# A nanobody at the helix and strands of ComK

A tryptophan stands out at this site on competence protein ComK from Amedibacillus dolichus. It lies on a helical stretch with a phenylalanine and a glutamate, near strands bearing aliphatic side chains.

The target sequence is: MIYWIKSSDYQTSAIIMKKEGSVKLENMSPLQFLDAWCLEYGSTYEGRKRALQKHLQITQKVPILISEQTKDFMFPTCAIHCEGCIWINYRFVEEVKRKEAKTLVRFFDDSVLLLDTDIRSIRRELKICERYLAFLRFA

The starting nanobody (VHH) is: EVQLVESGGGLVQAGGSLRLSCVASGINRNLFYLAWYRQPPGNERDWVATIITGLTKYADSVKGRFTVSRDNAKNTLYLQMNSLEPEDTATYYCWDFLRNIWGQGTLVTVSS

Predicted complex (target, then binder):
Amino acid sequence: MIYWIKSSDYQTSAIIMKKEGSVKLENMSPLQFLDAWCLEYGSTYEGRKRALQKHLQITQKVPILISEQTKDFMFPTCAIHCEGCIWINYRFVEEVKRKEAKTLVRFFDDSVLLLDTDIRSIRRELKICERYLAFLRFA
Amino acid sequence: EVQLVESGGGLVQAGGSLRLSCVASGINRNLFYLAWYRQPPGNERDWVATIITGLTKYADSVKGRFTVSRDNAKNTLYLQMNSLEPEDTATYYCWDFLRNIWGQGTLVTVSS
Repeated sequence: MIYWIKSSDYQTSAIIMKKEGSVKLENMSPLQFLDAWCLEYGSTYEGRKRALQKHLQITQKVPILISEQTKDFMFPTCAIHCEGCIWINYRFVEEVKRKEAKTLVRFFDDSVLLLDTDIRSIRRELKICERYLAFLRFA
Repeated sequence: EVQLVESGGGLVQAGGSLRLSCVASGINRNLFYLAWYRQPPGNERDWVATIITGLTKYADSVKGRFTVSRDNAKNTLYLQMNSLEPEDTATYYCWDFLRNIWGQGTLVTVSS
């Protein structure tokens, strides 16, 4: 179970937070990992991105639905070129709340991620994921 | 219930070659993200090579000498090691990222 992904080593490597703890993927950027993960379910990063963009009219910070079967759905906290960008898995988010000047994301196992990103931006991404999943159930 | 078993380690002269195998059992699907690590005696475990769908990656110390590959029909990961050096002496482990499991390791000793 993957909770979130961030870049390391100037975006040439990835740190992946799993339920059991974090691991580093050497020489594997977050985008390379997301693309390979999409490929395991018969799509690509770009294909998933474009499908959501066309259906929901979203142009920036586009969430990536990895698989309709597993519901793994990764959304970025900021522009994907930003070193501080974290990809969060909508599948495991239980609650998002303001904590002082930061945003706290709580997962179903009560683990937490503290973000500098404005809570309204995170809530926007959650709503986009929710809308897209609802659309696919209609289709 | 998923197990990884490495084999093919042994004693080899410098300049020689070995092929390591990592067999995955208890799996009905292709392996997603597999890596080789090695642990030299008395040292930390170091990354060696990765194979994932569409990509292979190597540590700088082994580029051009080592080749990672897999046989999905046999659920087997391979590490072909050529031009071995004494510094390659280590216990070699395979790792499945998705399941977060390691094999027991296979010892490679390169004599000068």

All structures and binding outcomes here come from a predictive model, not from experiment. Residues are numbered sequentially along each chain, without an antibody scheme. Each variant is made from, and compared with, the best design so far, called the baseline.

## CDR1 and CDR3 across the site

R29A with Y33F, both in CDR1, gives a large predicted loss. In the baseline, binder Arg29 grazes target Glu40 and Tyr41, while binder Tyr33 rests on target Leu25. The variant sheds a positive charge and a hydroxyl, but has no reliable pose to show which matters.

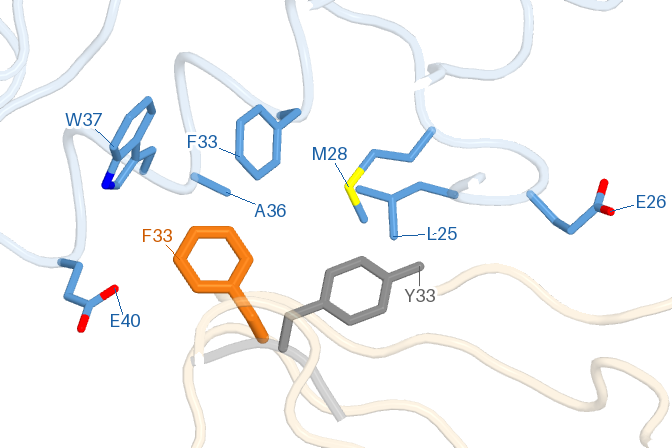
Y33F is shown with target Leu25, Phe33, Trp37 and Glu40, the old side chain in gray, the new in orange and target residues in blue. Here and below, any dashes link polar atoms that lie close in one sampled model; the text follows the consensus of the predictions, so the two can differ.

I52A in CDR2 with F97I in CDR3 is predicted to impair binding. Binder Ile52 covers target Met28 and Ala36. Binder Phe97 nestles among target Ile2, Ile16, Lys18, Val23, Leu25 and Phe33, and its backbone hydrogen-bonds to that lysine. Smaller side chains may leave gaps, though the new pose is uncertain.

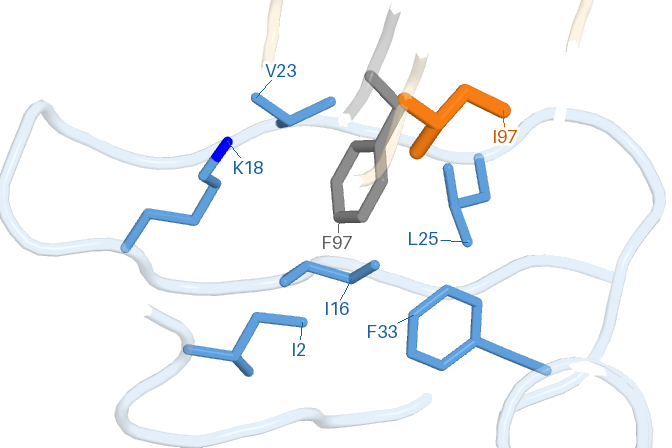
F97I is shown among target Ile2, Ile16, Lys18, Val23, Leu25 and Phe33.

Combining Y33F and F97Y is expected to make a much weaker binder, and the model cannot place it confidently. Both rings remain, but binder position 97 now brings a hydroxyl to largely nonpolar surroundings, where it may lack a partner.

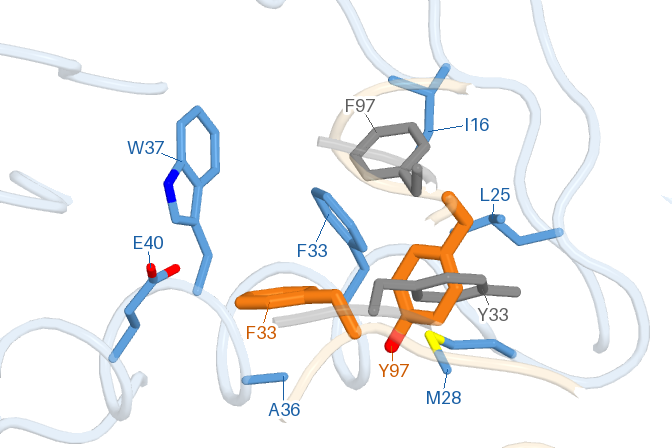
F97Y and Y33F are shown with target Ile16, Leu25, Phe33 and Trp37.

Y33F with F97V also brings a predicted loss, again without a dependable pose. The loss is smaller than with tyrosine at binder position 97, which suggests that this patch tolerates a small hydrocarbon better than a polar ring.

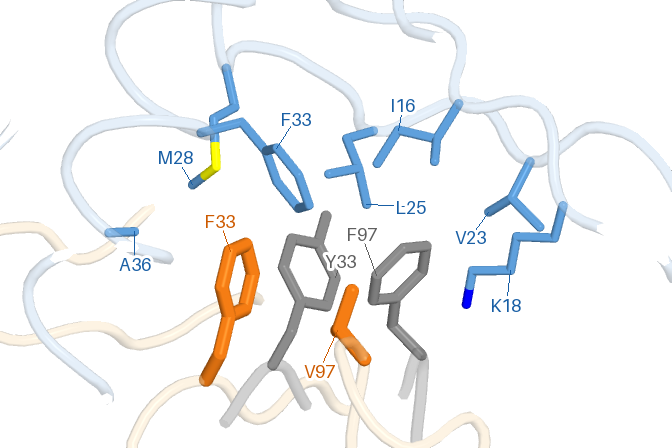
F97V and Y33F are shown with target Ile16, Val23, Leu25 and Phe33.

F32Y and Y33D in CDR1, with Y58W in CDR2, are predicted to impair binding severely. Binder Phe32 lies against target Phe33, Ala36, Trp37 and Glu40, whereas binder Tyr58 only brushes target Asn27. Added polarity and charge probably suit the hydrophobic face poorly, but no credible pose emerges to test this.

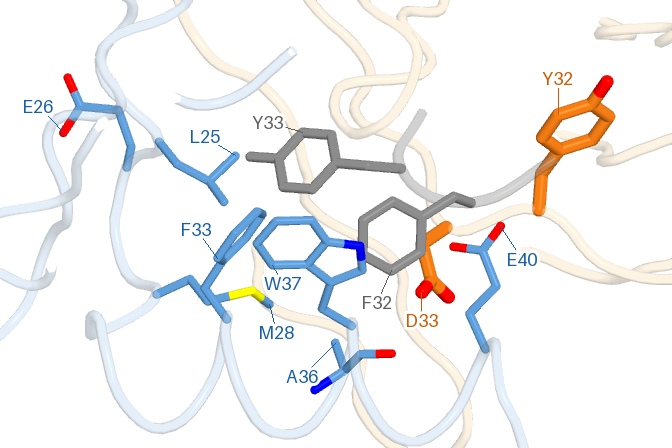
F32Y and Y33D are shown with target Leu25, Phe33, Trp37 and Glu40.

For F32M with Y58F, the predicted loss is also large. A flexible chain replaces the binder ring beside target Trp37, and a peripheral hydroxyl disappears. With the pose unresolved, neither mutation can be singled out.

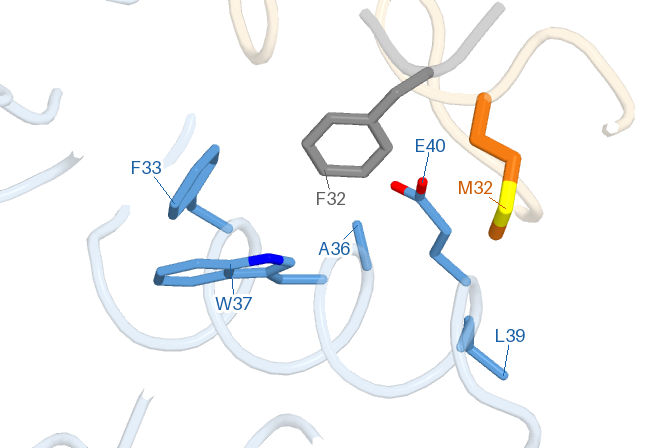
F32M is shown with target Phe33, Ala36, Trp37 and Glu40.

## The loops along the target helix

T53P in CDR2 with L98M in CDR3 yields a predicted gain. Binder Thr53 touches target Leu39 and hydrogen-bonds to Glu40; proline gives up that bond and lies against Ala36 and Leu39. Binder Leu98 hardly reaches target Lys18, whereas methionine meets Ile2 and Phe33. Meanwhile, binder Tyr33 leaves target Leu25 and hydrogen-bonds to Glu40, and binder Phe32 loses target Trp37. Better nonpolar coverage plausibly helps, and both mutations enter the baseline.

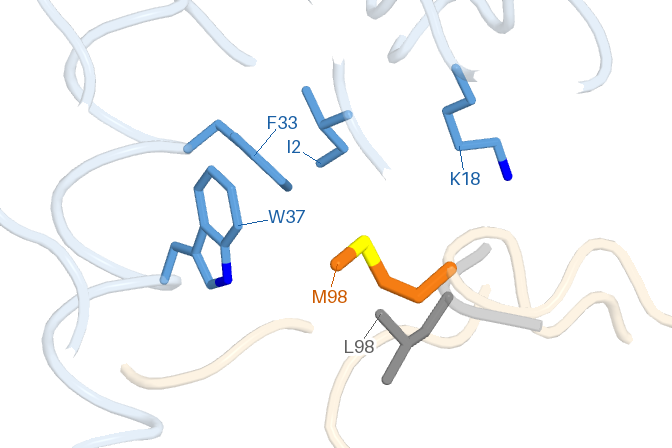
L98M is shown with target Ile2, Lys18, Phe33 and Trp37.

R29A, Y33F and F97V together are predicted to weaken binding greatly. In this baseline, binder Arg29 has no steady partner, Tyr33 bonds to target Glu40, and binder Phe97 contacts target Lys18 and Leu25. The hydroxyl needed for the Glu40 bond is gone, but no trustworthy pose shows the consequences.

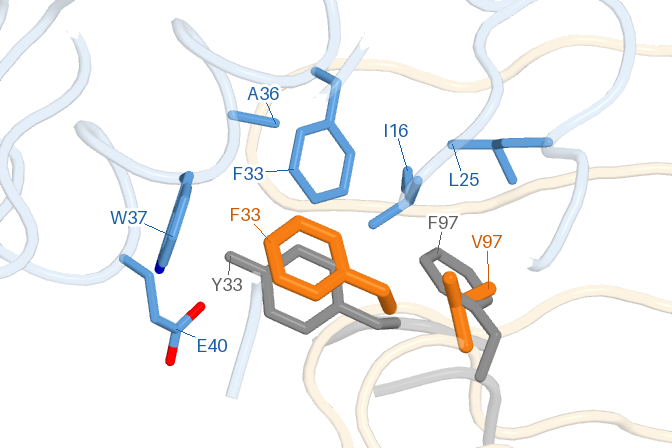
Y33F and F97V are shown with target Leu25, Phe33, Trp37 and Glu40.

Y33S, with P53N and G54N in CDR2, produces a large predicted loss. Binder Ser33 keeps the bond to target Glu40 but loses the ring's packing on target Phe33. Binder Asn53 still meets target Leu39 and bonds to the backbone of Ala36, while binder Asn54 loses glycine's faint touch on Leu39. Hydrogen bonds seem a poor substitute for nonpolar contact here.

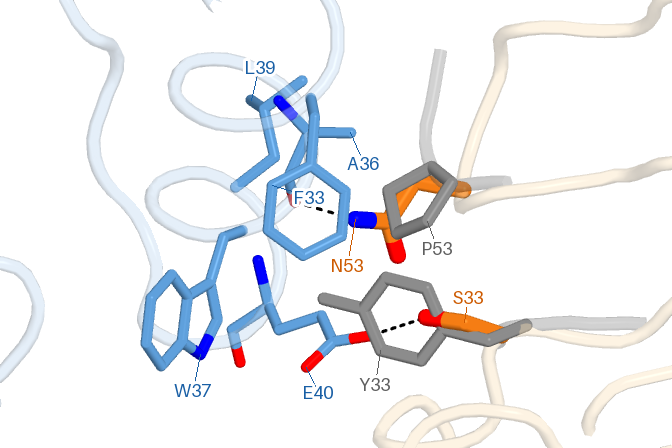
Y33S and P53N are shown with target Phe33, Ala36, Leu39 and Glu40.

Y33F with F97V, on the current baseline, is expected to be a weaker binder. Binder Phe33 trades the hydrogen bond for broader packing on target Phe33, Ala36, Trp37 and Glu40. Binder Val97 retains its contacts with target Lys18 and Leu25, but binder Leu55 and Lys57 leave target Met28. The same pair fares worse with R29A added, so binder Arg29 appears useful despite lacking a steady contact.

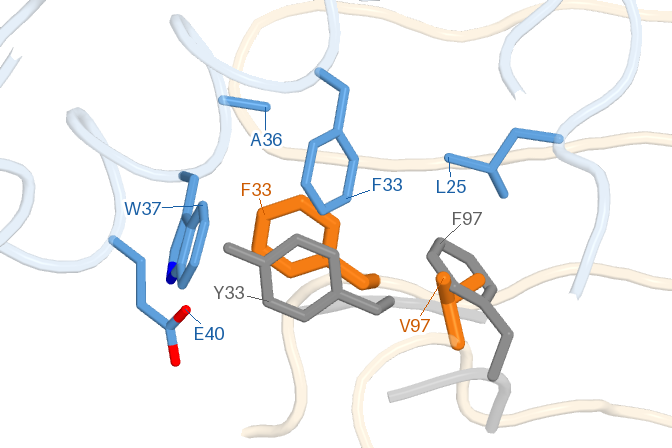
Y33F and F97V are shown with target Leu25, Phe33, Ala36 and Trp37.

## Around target Asn27 and Met28

I52T with K57Y, both in CDR2, is predicted to impair binding sharply. Both original side chains lean on target Met28. A polar threonine and a bulky ring may fit this surface badly, although the variant has no convincing pose.

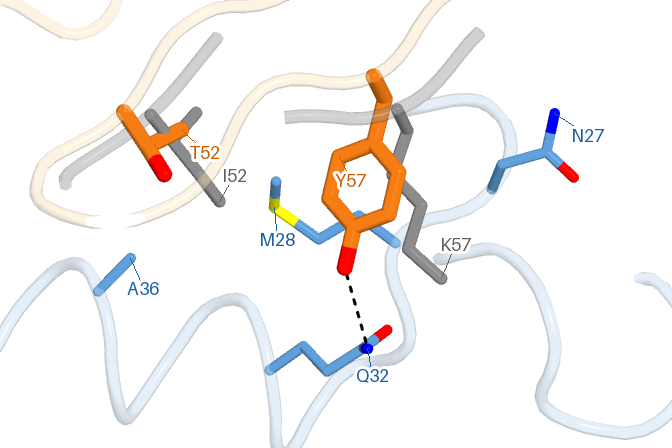
K57Y and I52T are shown with target Asn27, Met28, Gln32 and Ala36.

K57N, with N100D in CDR3, leads to a large predicted loss. Binder Asn57 exchanges lysine's packing on target Met28 for a hydrogen bond to the backbone of Asn27. Binder position 100 stays marginal, skimming target Lys18 and now Val23. Two mutations make the binder more negative, but the contacts do not explain so large a loss.

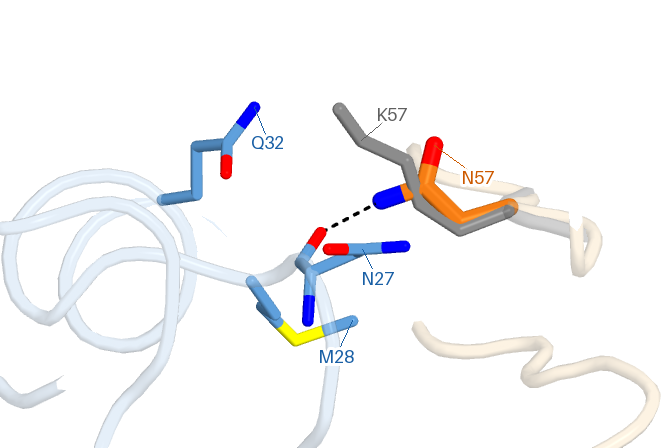
K57N is shown with target Asn27, Met28 and Gln32.

Y33F with I52A is predicted to improve binding. Binder Phe33 gives up target Glu40 and settles on target Phe33, Ala36 and Trp37, while binder Ala52 scarcely touches Met28 and Ala36. Binder Trp95 gains target Leu25, and binder Phe97 gains packing on target Lys18 and Val23. The smaller alanine may let the binder reseat. Each mutation has appeared in predicted losses, so context evidently matters. Both are carried forward.

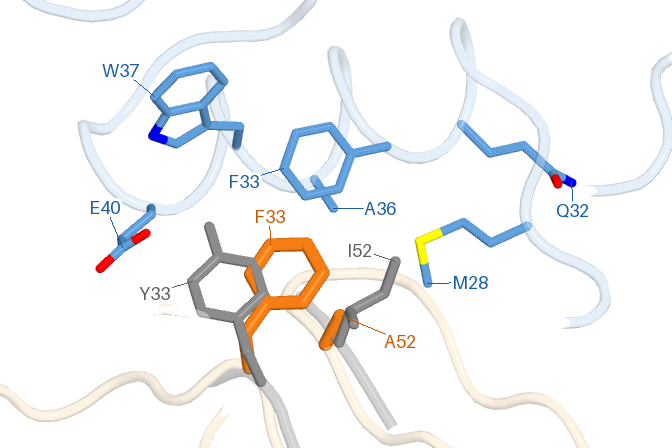
Y33F and I52A are shown with target Met28, Phe33, Ala36 and Trp37.

## CDR1 beside target Glu40

R29Y with G54S is expected to give a far weaker binder. Binder Arg29 now forms a salt bridge with target Glu40, and tyrosine finds no steady contact in its place. Binder Ser54, like glycine, only grazes target Leu39. The missing charge pair is the likelier cause.

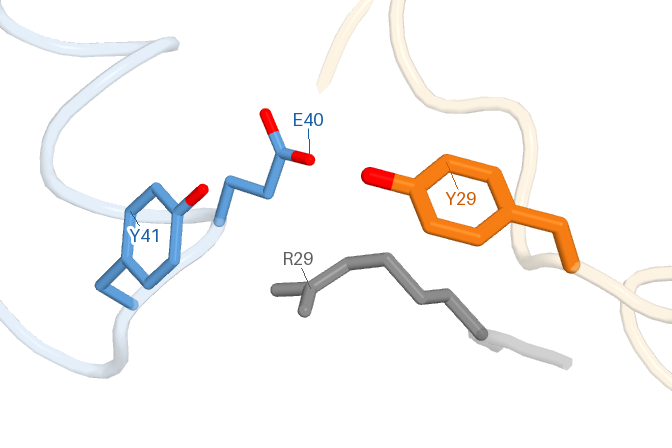
R29Y is shown with target Glu40 and Tyr41.

The CDR1 mutations N28G, L31V and F32M give a predicted gain. Binder position 28 has no steady contact before or after. Binder Val31 loses leucine's packing on target Glu40, which binder Phe33 now meets and Met32 brushes. Binder Phe32 had no stable contact in this baseline, perhaps making it easier to replace than before. Binder Phe97 loses some strand contacts, so the interface offers no clear reason for the gain. All three mutations join the baseline.

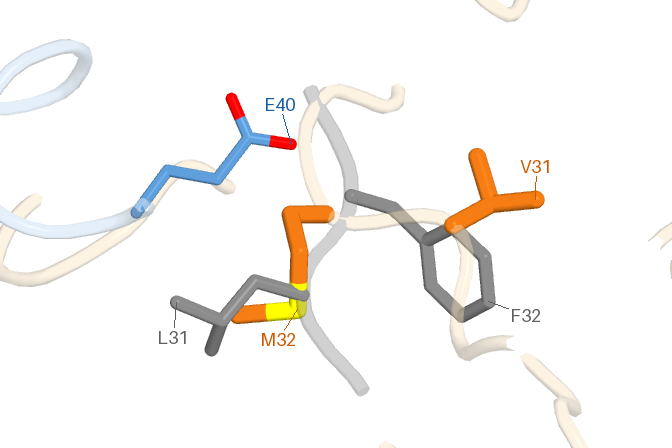
L31V and F32M are shown with target Glu40, the old binder laid onto the new pose.

## CDR3 beside target Trp37

M98F with R99N, both in CDR3, is expected to make a stronger binder. Binder Phe98 keeps methionine's packing on target Ile2, Phe33 and Trp37, though not its backbone bond to Lys18. A rigid ring may suit these aromatic neighbours better. Binder Asn99 makes no steady contact, and replacing arginine may relieve repulsion from target Lys18. Binder Phe97 also gains target Ile2, and binder Lys57 bonds to the backbone of target Asn27. Both mutations are kept, their contributions unseparated.

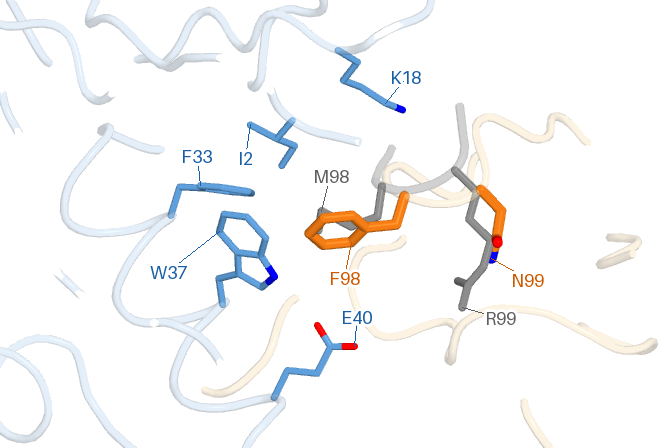
M98F and R99N are shown with target Ile2, Lys18, Phe33 and Trp37.

## What ComK asks of a binder

The best design carries N28G, L31V, F32M, Y33F, I52A, T53P, L98F and R99N. It has a confidently modelled interface and is predicted to bind far better than the starting nanobody.

Its sequence is: EVQLVESGGGLVQAGGSLRLSCVASGIGRNVMFLAWYRQPPGNERDWVATIAPGLTKYADSVKGRFTVSRDNAKNTLYLQMNSLEPEDTATYYCWDFFNNIWGQGTLVTVSS

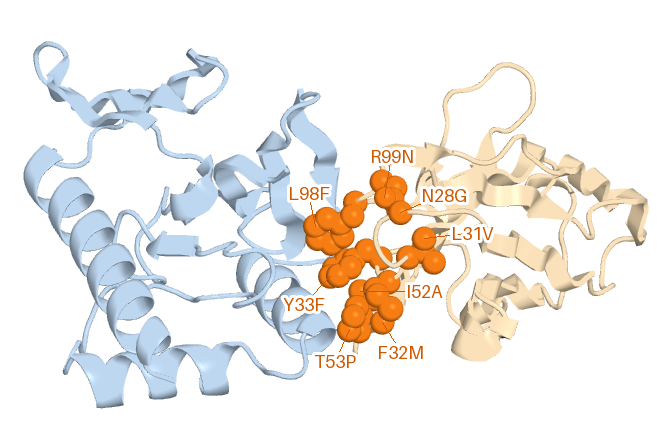
The final complex is shown with the target in pale blue, the binder in pale orange and side chains that differ from the start as orange spheres.

The predictions favor an aromatic core. Binder Phe33 and Phe98 cover target Phe33 and Trp37, while binder Trp95 and Phe97 cover target Val23 and Leu25, with Phe97 also bonding through its backbone to target Lys18. In CDR2, they favor proline at position 53 against target Ala36 and Leu39, with a small residue at 52 when position 33 is phenylalanine.

At the rim, the favored design keeps binder Arg29 paired with target Glu40 and hydrogen-bonded to Tyr41. Binder Trp47, Leu55 and Lys57 line the target loop from Glu26 to Met28.

The predictions disfavor replacing binder Arg29, Lys57 or Phe97, and putting small polar residues at binder positions 33 or 53. Most of these preferences come from combined mutations, so each needs checking in its new context.